A leucine on the open face of a helix, one turn from a glutamate on one side and an asparagine on the other, marked the centre of the binding site. The target was a DUF904 domain-containing protein from Bradyrhizobium, and the binder was a nanobody. All structures and outcomes described here were computed, and experiments might show otherwise.

Target sequence: MYKDAIIDELRQIELDVVEGEKRLAELEALLINLKRLNEDTAKVHAELEVMRKNQLDREQNRQRLLSLLHP

Starting nanobody: EVQVVESGGGLVQPGGSLRLSCAASGFPPPNVIVAIAWYRQAPGNQHERVAIIASSGMAVYRDSVKGRFTISRDNAKNTGYLQMNSLKSEDTAVYYCATALVPRRIINDEYDYWGQGTQVTVSS

Computed backbone of the complex, before any changes:
Amino acid sequence: MYKDAIIDELRQIELDVVEGEKRLAELEALLINLKRLNEDTAKVHAELEVMRKNQLDREQNRQRLLSLLHP
Amino acid sequence: EVQVVESGGGLVQPGGSLRLSCAASGFPPPNVIVAIAWYRQAPGNQHERVAIIASSGMAVYRDSVKGRFTISRDNAKNTGYLQMNSLKSEDTAVYYCATALVPRRIINDEYDYWGQGTQVTVSS
């Protein structure tokens, strides 16, 4: 029961990690496109900074859950 | 088969509003449209990007429409929207929806699928 709860949470966090990777790739591509067009990048840069921090937090939580299953 | 269909165009007086929709269907799974963009073209002009929105919801706009137009999307429905307020005669054009399936398309300002276009006319 306790282990089943950890496995369920781990499944959800892994889906969130993959989704975060996809969204980062999209914004990196948009940033490159805006630079090539000499357009303002400040808004995309700010959002990338936030997304990178949130992705790091998700990856740390994933590692925490893994360590609970394999001490 | 992939379909991209615009709707919501029409005739409106200056200062009026229109909401365009871009319904995309037929993409093989797993299909995530990484970007939806609106382009417009008036007779005699080159087409120009009006707005683009990533799947995250991050949106960027052409300077001439900032504050008047809002791009949005519903990822579950693979549908994009362009809310156009405070319309001016210079906004008169055929509006096209464009979709990119991979980030490389965004980098290169390329798109995998385009709609047929919807006419927006702003006239007194």
């Amino acid at each position: 029961m306790y282990k089943d709860a950890i496995i369920d949470e781990l499944r959800q966090i892994e889906l969130d990690v993959v989704e975060g990777e996809k969204r980062l790739a999209e914004l990196e591509a948009l940033l490159i496109n805006l630079k090539r067009l000499n357009e303002d990048t400040a808004k995309v840069h700010a959002e990338l900074e936030v997304m990178r921090k949130n992705q790091l937090d998700r990856e740390q939580n994933r590692q925490r859950l893994l360590s609970l299953l394999h001490p | 088969e992939v379909q991209v269909v615009e709707s919501g165009g029409g005739l409106v007086q200056p200062g009026g509003s229109l909401r365009l929709s871009c319904a995309a269907s037929g993409f093989p799974p797993p299909n995530v449209i990484v970007a939806i963009a609106w382009y417009r073209q008036a007779p005699g002009n080159q087409h120009e990007r009006v707005a683009i929105i990533a799947s995250s919801g991050m949106a960027v706009y052409r300077d001439s429409v900032k504050g008047r137009f809002t791009i949005s999307r519903d990822n579950a429905k693979n549908t994009g929207y362009l809310q156009m307020n405070s319309l001016k005669s210079e906004d008169t054009a055929v509006y096209y929806c464009a979709t990119a399936l991979v980030p490389r398309r965004i980098i290169n300002d390329e798109y995998d699928y385009w709609g047929q276009g919807t006419q927006v006319t702003v006239s007194s």

Residues were numbered sequentially along each chain, without an antibody numbering scheme. Each trial mutated the parent sequence, the best nanobody up to that point, in its binding loops (CDR1, CDR2 and CDR3).

## Trial 1: M58W and I106W

M58W replaced a CDR2 methionine lying against target L27, K43, V44 and E47. I106W replaced a CDR3 isoleucine that touched target A29 and L30 and made a backbone hydrogen bond to N33. The variant was predicted to bind far worse than the parent sequence. It had no reliable pose, perhaps because one or both tryptophans were too bulky.

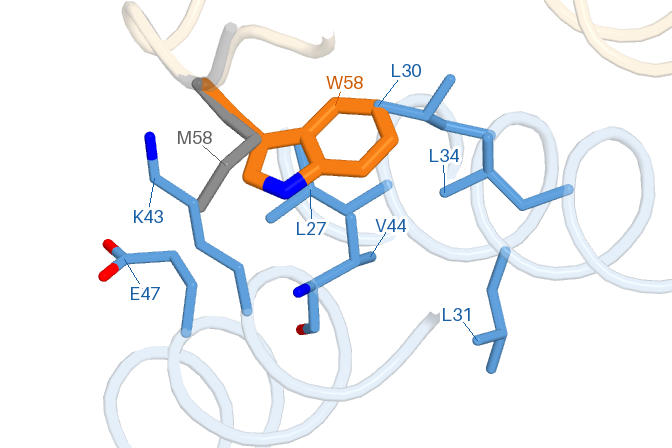
M58W on the parent pose near target L27, K43, V44 and E47, with the old side chain gray, the new one orange and target residues blue. These views use one predicted model apiece and draw its polar contacts as dashes; the text goes by what most predictions agree on, which may be fewer bonds.

## Trial 2: S55V and S56R

S55V and S56R changed two CDR2 serines, the first hydrogen-bonded to target E26 and the second resting against target R23. Predicted affinity fell sharply, and the binder could not be placed with confidence. Repulsion between the new arginine and target R23 was plausible, but neither mutation was tested alone.

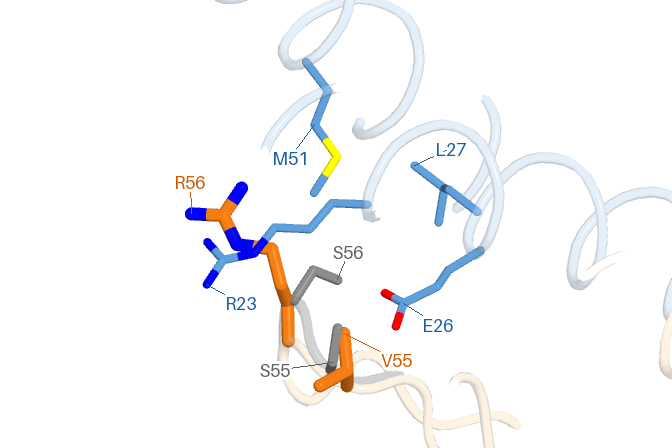
S55V and S56R beside target R23, E26, L27 and M51.

## Trial 3: N108G

N108G removed a CDR3 side chain that had no consistent contact with the target. The variant was expected to fall far short of the parent sequence in binding. No dependable pose emerged, and direct contacts did not explain the loss.

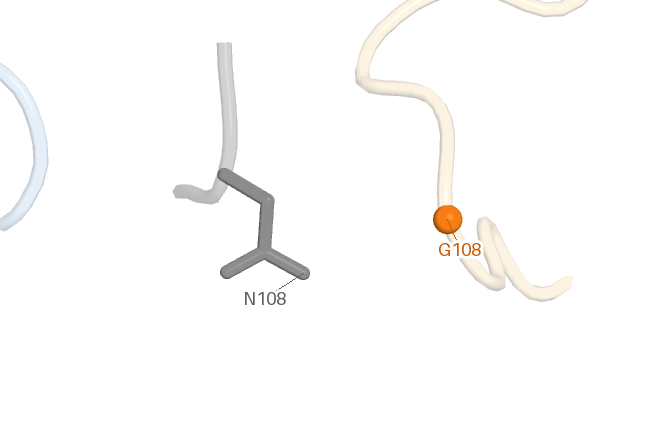
N108G on the parent pose, with no target residue near enough to draw.

## Trial 4: M58Y and I107M

M58Y changed the methionine lying against target L27 and V44, while I107M changed a CDR3 isoleucine touching target A29 and I32. The binder was modelled to engage the target much less readily, and its position was uncertain. A poorly accommodated tyrosine hydroxyl or the loss of the branched isoleucine could have been responsible.

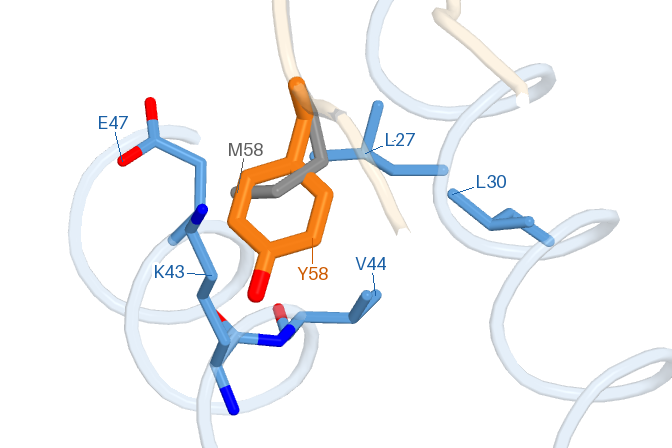
M58Y on the parent pose among target L27, L30, K43, V44 and E47.

## Trial 5: V32M

V32M lengthened a CDR1 residue that made no regular target contact. The mutation strengthened the predicted association and was carried forward. Methionine made no regular contact either, but binder P103 now touched target E26, while the binder's I107 backbone and D109 hydrogen-bonded to target N33. The benefit therefore appeared indirect, possibly through the seating of CDR3.

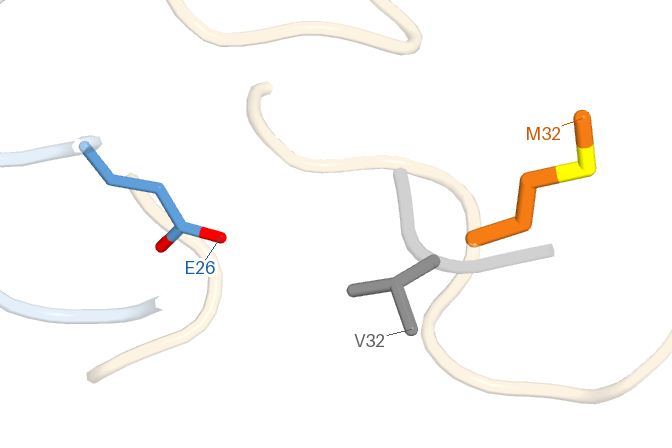
V32M shown with target E26.

## Trial 6: S56D

S56D put a negative charge in place of the serine beside target R23. Versus the parent sequence, the variant was predicted to bind worse. Aspartate touched that arginine without forming a salt bridge. Backbone hydrogen bonds from binder S55 to target E26 and binder I107 to target N33 disappeared, as did a contact between binder V60 and target L30. The charge may have been unwelcome so near target E26.

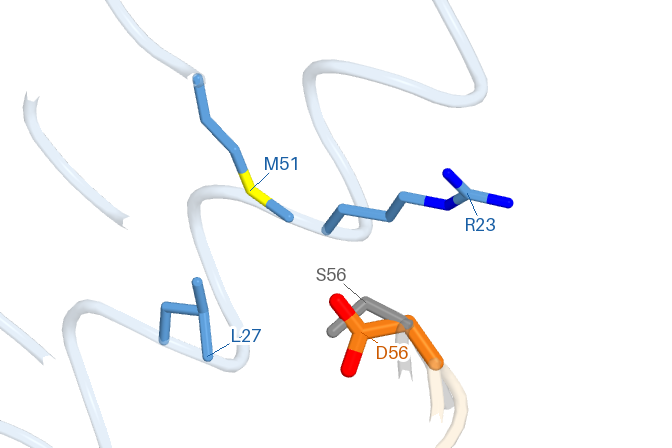
S56D beside target R23, L27 and M51.

## Trial 7: I106M

I106M substituted an unbranched side chain for the isoleucine on target A29 and L30. Computed affinity dropped steeply. Methionine kept both contacts and the backbone bond to target N33, so the contacts alone gave no explanation. A compact, branched side chain may have fitted the helix better and lost less freedom on binding.

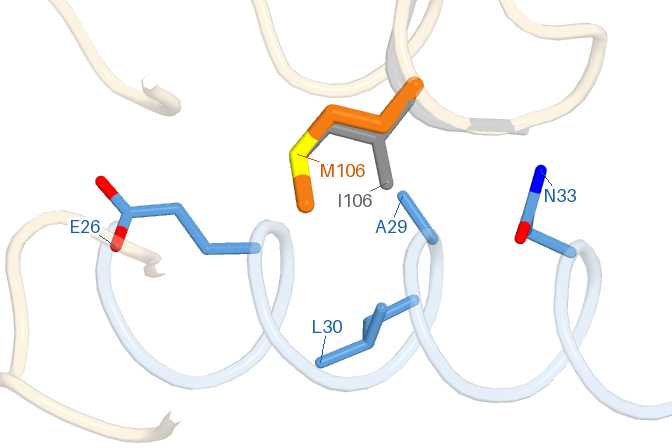
I106M against target E26, A29, L30 and N33.

## Trial 8: V34M and I106L

V34M altered a CDR1 valine touching target E26, and I106L moved the branch point of the residue on target A29 and L30. The variant was expected to roughly equal the parent sequence in binding, and was not adopted. Binder M34 still touched target E26, and binder L106 retained target A29 and N33, although both it and binder V60 lost target L30. Leucine thus seemed tolerable, at least alongside V34M.

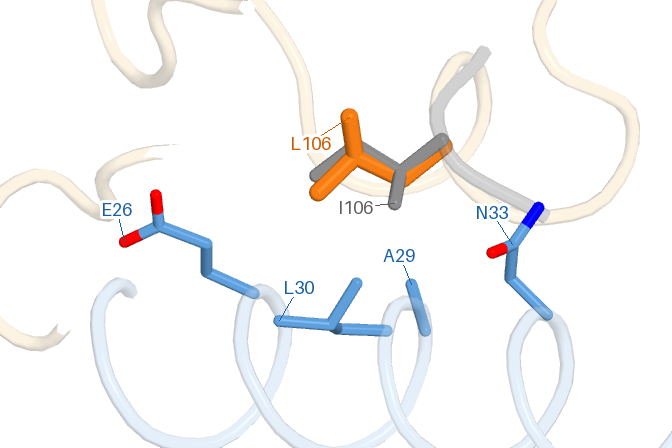
I106L with target E26, A29, L30 and N33.

## Trial 9: P103H and I107N

P103H replaced the CDR3 proline on target A25 and E26, and I107N replaced the isoleucine on target A29 and I32. The binder was predicted to bind far less readily and had no well-defined pose. Polar side chains probably suited this alanine-rich surface poorly, though the two effects could not be separated.

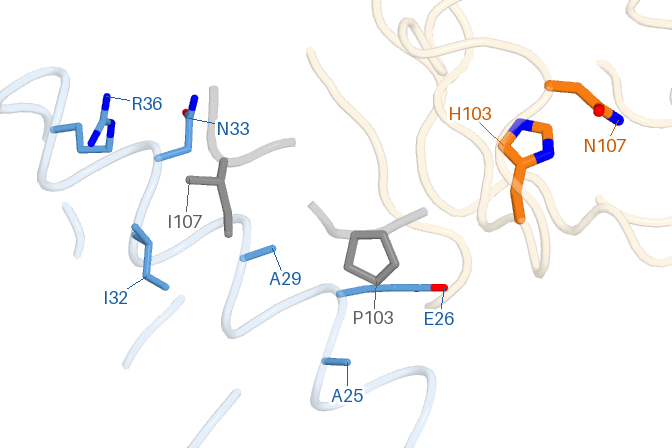
P103H and I107N on the parent pose along target A25, E26, A29 and I32.

## Trial 10: I106D and D109K

I106D placed a charge where isoleucine had covered target A29 and L30. D109K reversed the charge of a CDR3 residue hydrogen-bonded to target N33. Together they greatly weakened the modelled association, leaving no trustworthy pose. Burying a carboxylate against nonpolar groups is costly, and the lysine may also have disrupted the hydrogen bond.

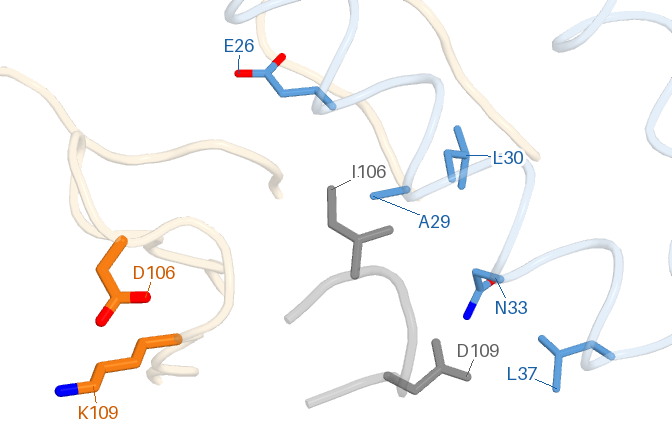
I106D and D109K on the parent pose near target A29, L30, N33 and L37.

## Trial 11: A54L and M58F

A54L enlarged a CDR2 alanine that only grazed target E26 and L27. M58F replaced the methionine on target L27, K43, V44 and E47. The variant was predicted to bind better, and both mutations joined the parent sequence.

Binder L54 lay against target E26, L27 and L30, while F58 kept the methionine's partners and added target L30. Binder V60 lost its contact with target L34. Fuller hydrophobic packing around the central leucine probably outweighed that loss, although neither mutation could be credited alone.

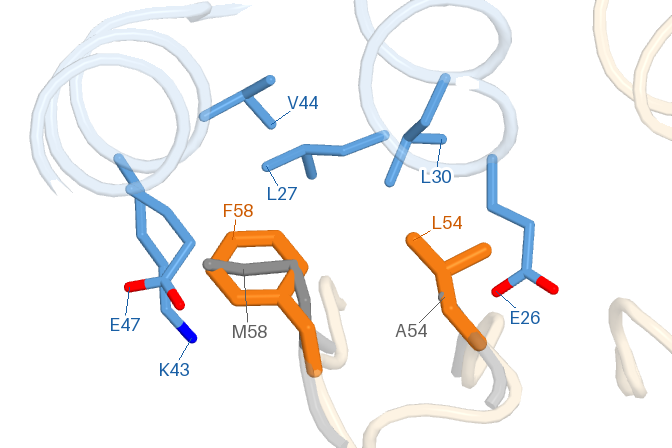
A54L and M58F against target E26, L27, L30, K43, V44 and E47.

## Trial 12: N108G

N108G was applied to the new parent sequence, in which the asparagine lightly brushed target R36. Predicted affinity stayed about where it was, and the parent was retained. Glycine made similarly marginal contact. The contrast with trial 3 suggested that improved CDR2 packing let the binder tolerate a more flexible CDR3.

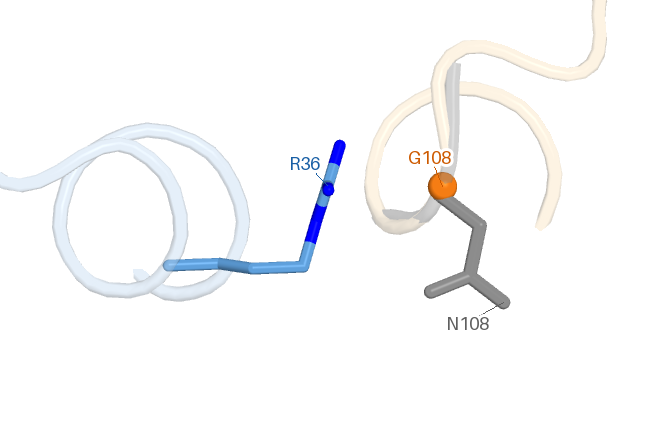
N108G near target R36.

## Trial 13: P103R and I107V

P103R replaced the proline on target A25 and E26, while I107V shortened the isoleucine on target A29 and I32. The variant was expected to bind far more weakly than the parent sequence, and its pose was unresolved. Loss of the proline's rigidity, reduced nonpolar contact, or both may have unseated CDR3.

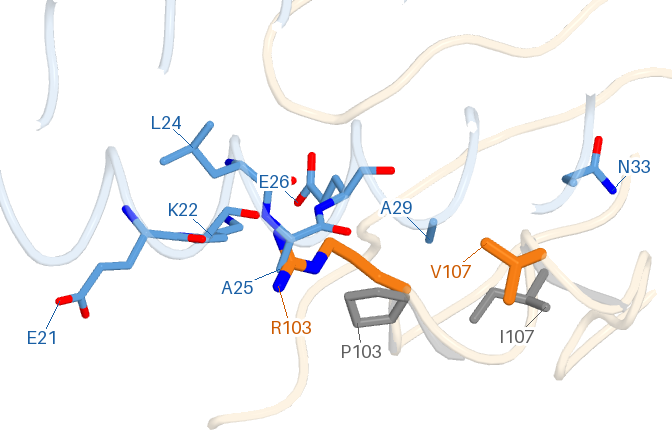
P103R and I107V on the parent pose near target K22, A25, E26 and A29.

## Trial 14: L54Y

L54Y exchanged the leucine on target E26, L27 and L30 for an aromatic residue. The binder was modelled to associate much less readily, with no convincing placement on the target. The long, rigid tyrosine probably did not fit the space that leucine had filled.

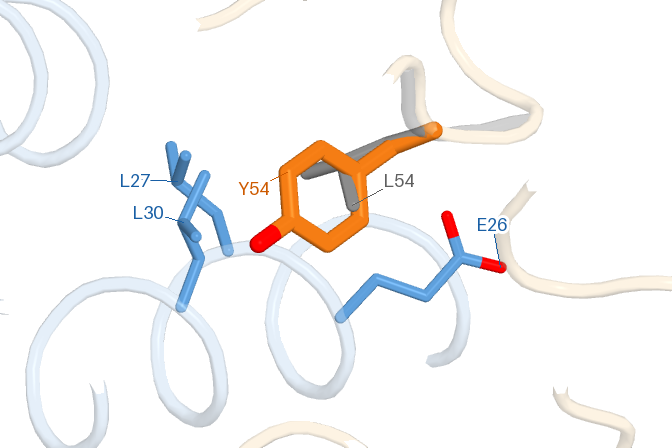
L54Y on the parent pose beside target E26, L27 and L30.

## Trial 15: M32R and S55W

M32R changed the CDR1 methionine that lacked a stable target contact, and S55W replaced the serine hydrogen-bonded to target E26. The pair strengthened the predicted association and was carried forward.

Binder R32 formed salt bridges with target E19 and E26 and lay against target K22, while binder W55 hydrogen-bonded to target E19. These gains apparently outweighed the nearby positive charges of target K22 and R23, the loss of the serine's bonds, and the loss of the backbone bond from binder I107 to target N33. Each mutation's share remained unknown.

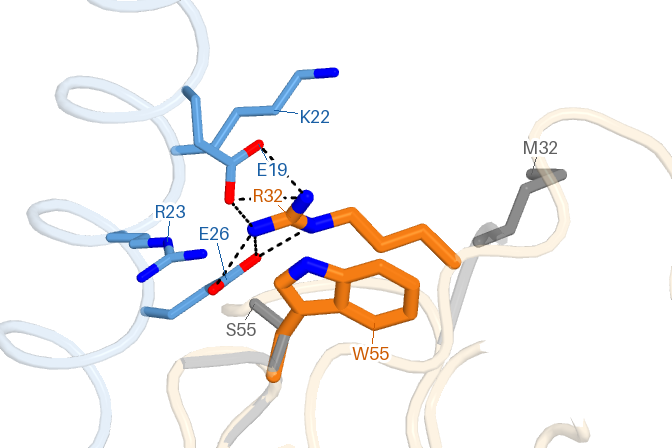
M32R and S55W among target E19, K22, R23 and E26.

## Trial 16: L54Y

L54Y replaced the leucine on target E26, L27 and L30 in the updated parent sequence. Computed affinity fell greatly. The binder adopted a different pose, in which tyrosine hydrogen-bonded to target E26 and touched L30 but no longer L27. As in trial 14, the ring seemed incompatible with the original fit.

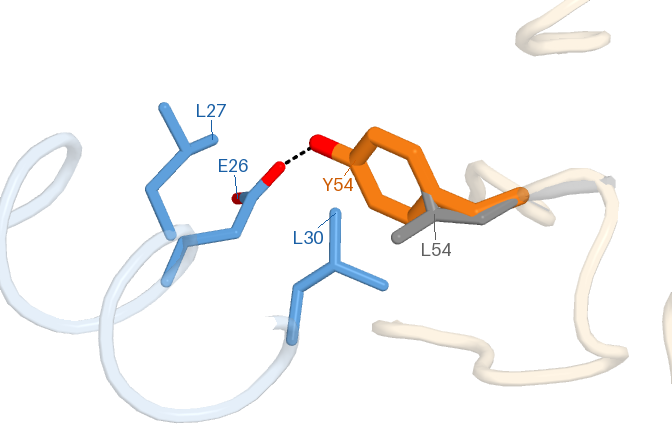
L54Y with target E26, L27 and L30, the parent binder overlaid on the variant's pose.

## Trial 17: I52V

I52V trimmed a CDR2 isoleucine resting on target L30. The variant was expected to bind about as well as the parent sequence, which was kept. Valine scarcely reached that leucine, but binder I107 regained its backbone bond to target N33, possibly offsetting the lost packing.

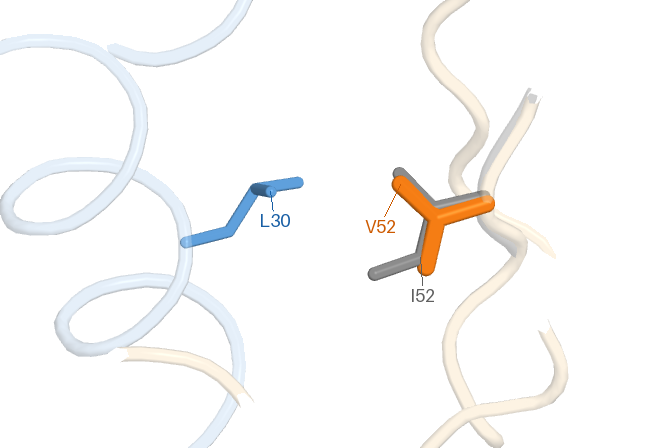
I52V beside target L30.

## Trial 18: I106H

I106H introduced a polar ring in place of the isoleucine on target A29 and L30. The binder was predicted to bind much less readily, and no reliable pose was found. Together with the earlier substitutions, this suggested that the patch preferred a branched aliphatic side chain.

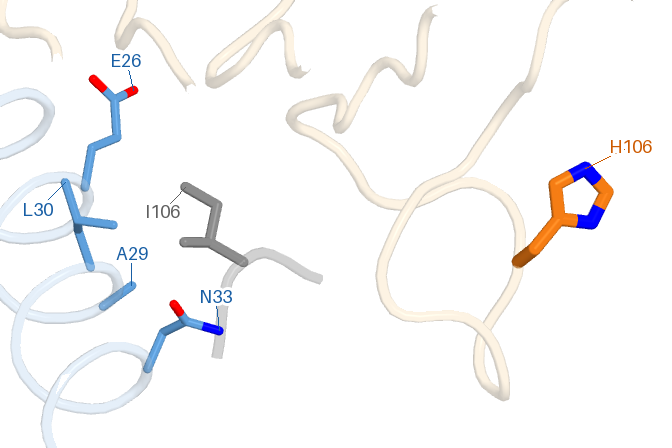
I106H on the parent pose near target E26, A29, L30 and N33.

## What the target favored

The best design came from trial 15 and was predicted to bind far better than the start, from which it differed by V32R, A54L, S55W and M58F.

Final nanobody: EVQVVESGGGLVQPGGSLRLSCAASGFPPPNRIVAIAWYRQAPGNQHERVAIILWSGFAVYRDSVKGRFTISRDNAKNTGYLQMNSLKSEDTAVYYCATALVPRRIINDEYDYWGQGTQVTVSS

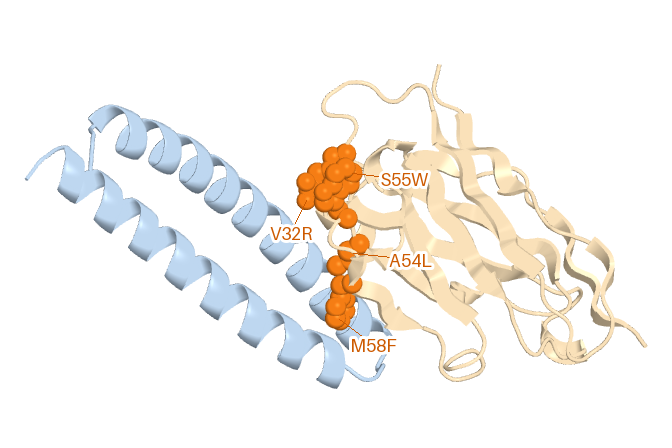
The final complex, with the target pale blue, the binder pale orange and the side chains that differed from the start as orange spheres.

The predictions favored a hydrophobic cluster around target L30, with leucine at binder position 54 and phenylalanine at 58, supported by binder I52 and V60. In CDR3 they favored a branched aliphatic residue at 106, and the best design kept P103 and I107 against target A25, A29 and I32.

Polar contacts bordered this core. At one end, binder R32 and W55 were favored as a pair, together engaging target E19 and E26. At the other, the binder's framework R49, D109 and I106 backbone hydrogen-bonded to target N33.

The predictions disfavored tyrosine at binder position 54, aspartate at 56, and methionine or histidine at 106, while tolerance of glycine at 108 depended on the parent sequence. Tryptophan or tyrosine at 58 and replacements at 103 or 107 also looked risky, though these were tested only in double mutants.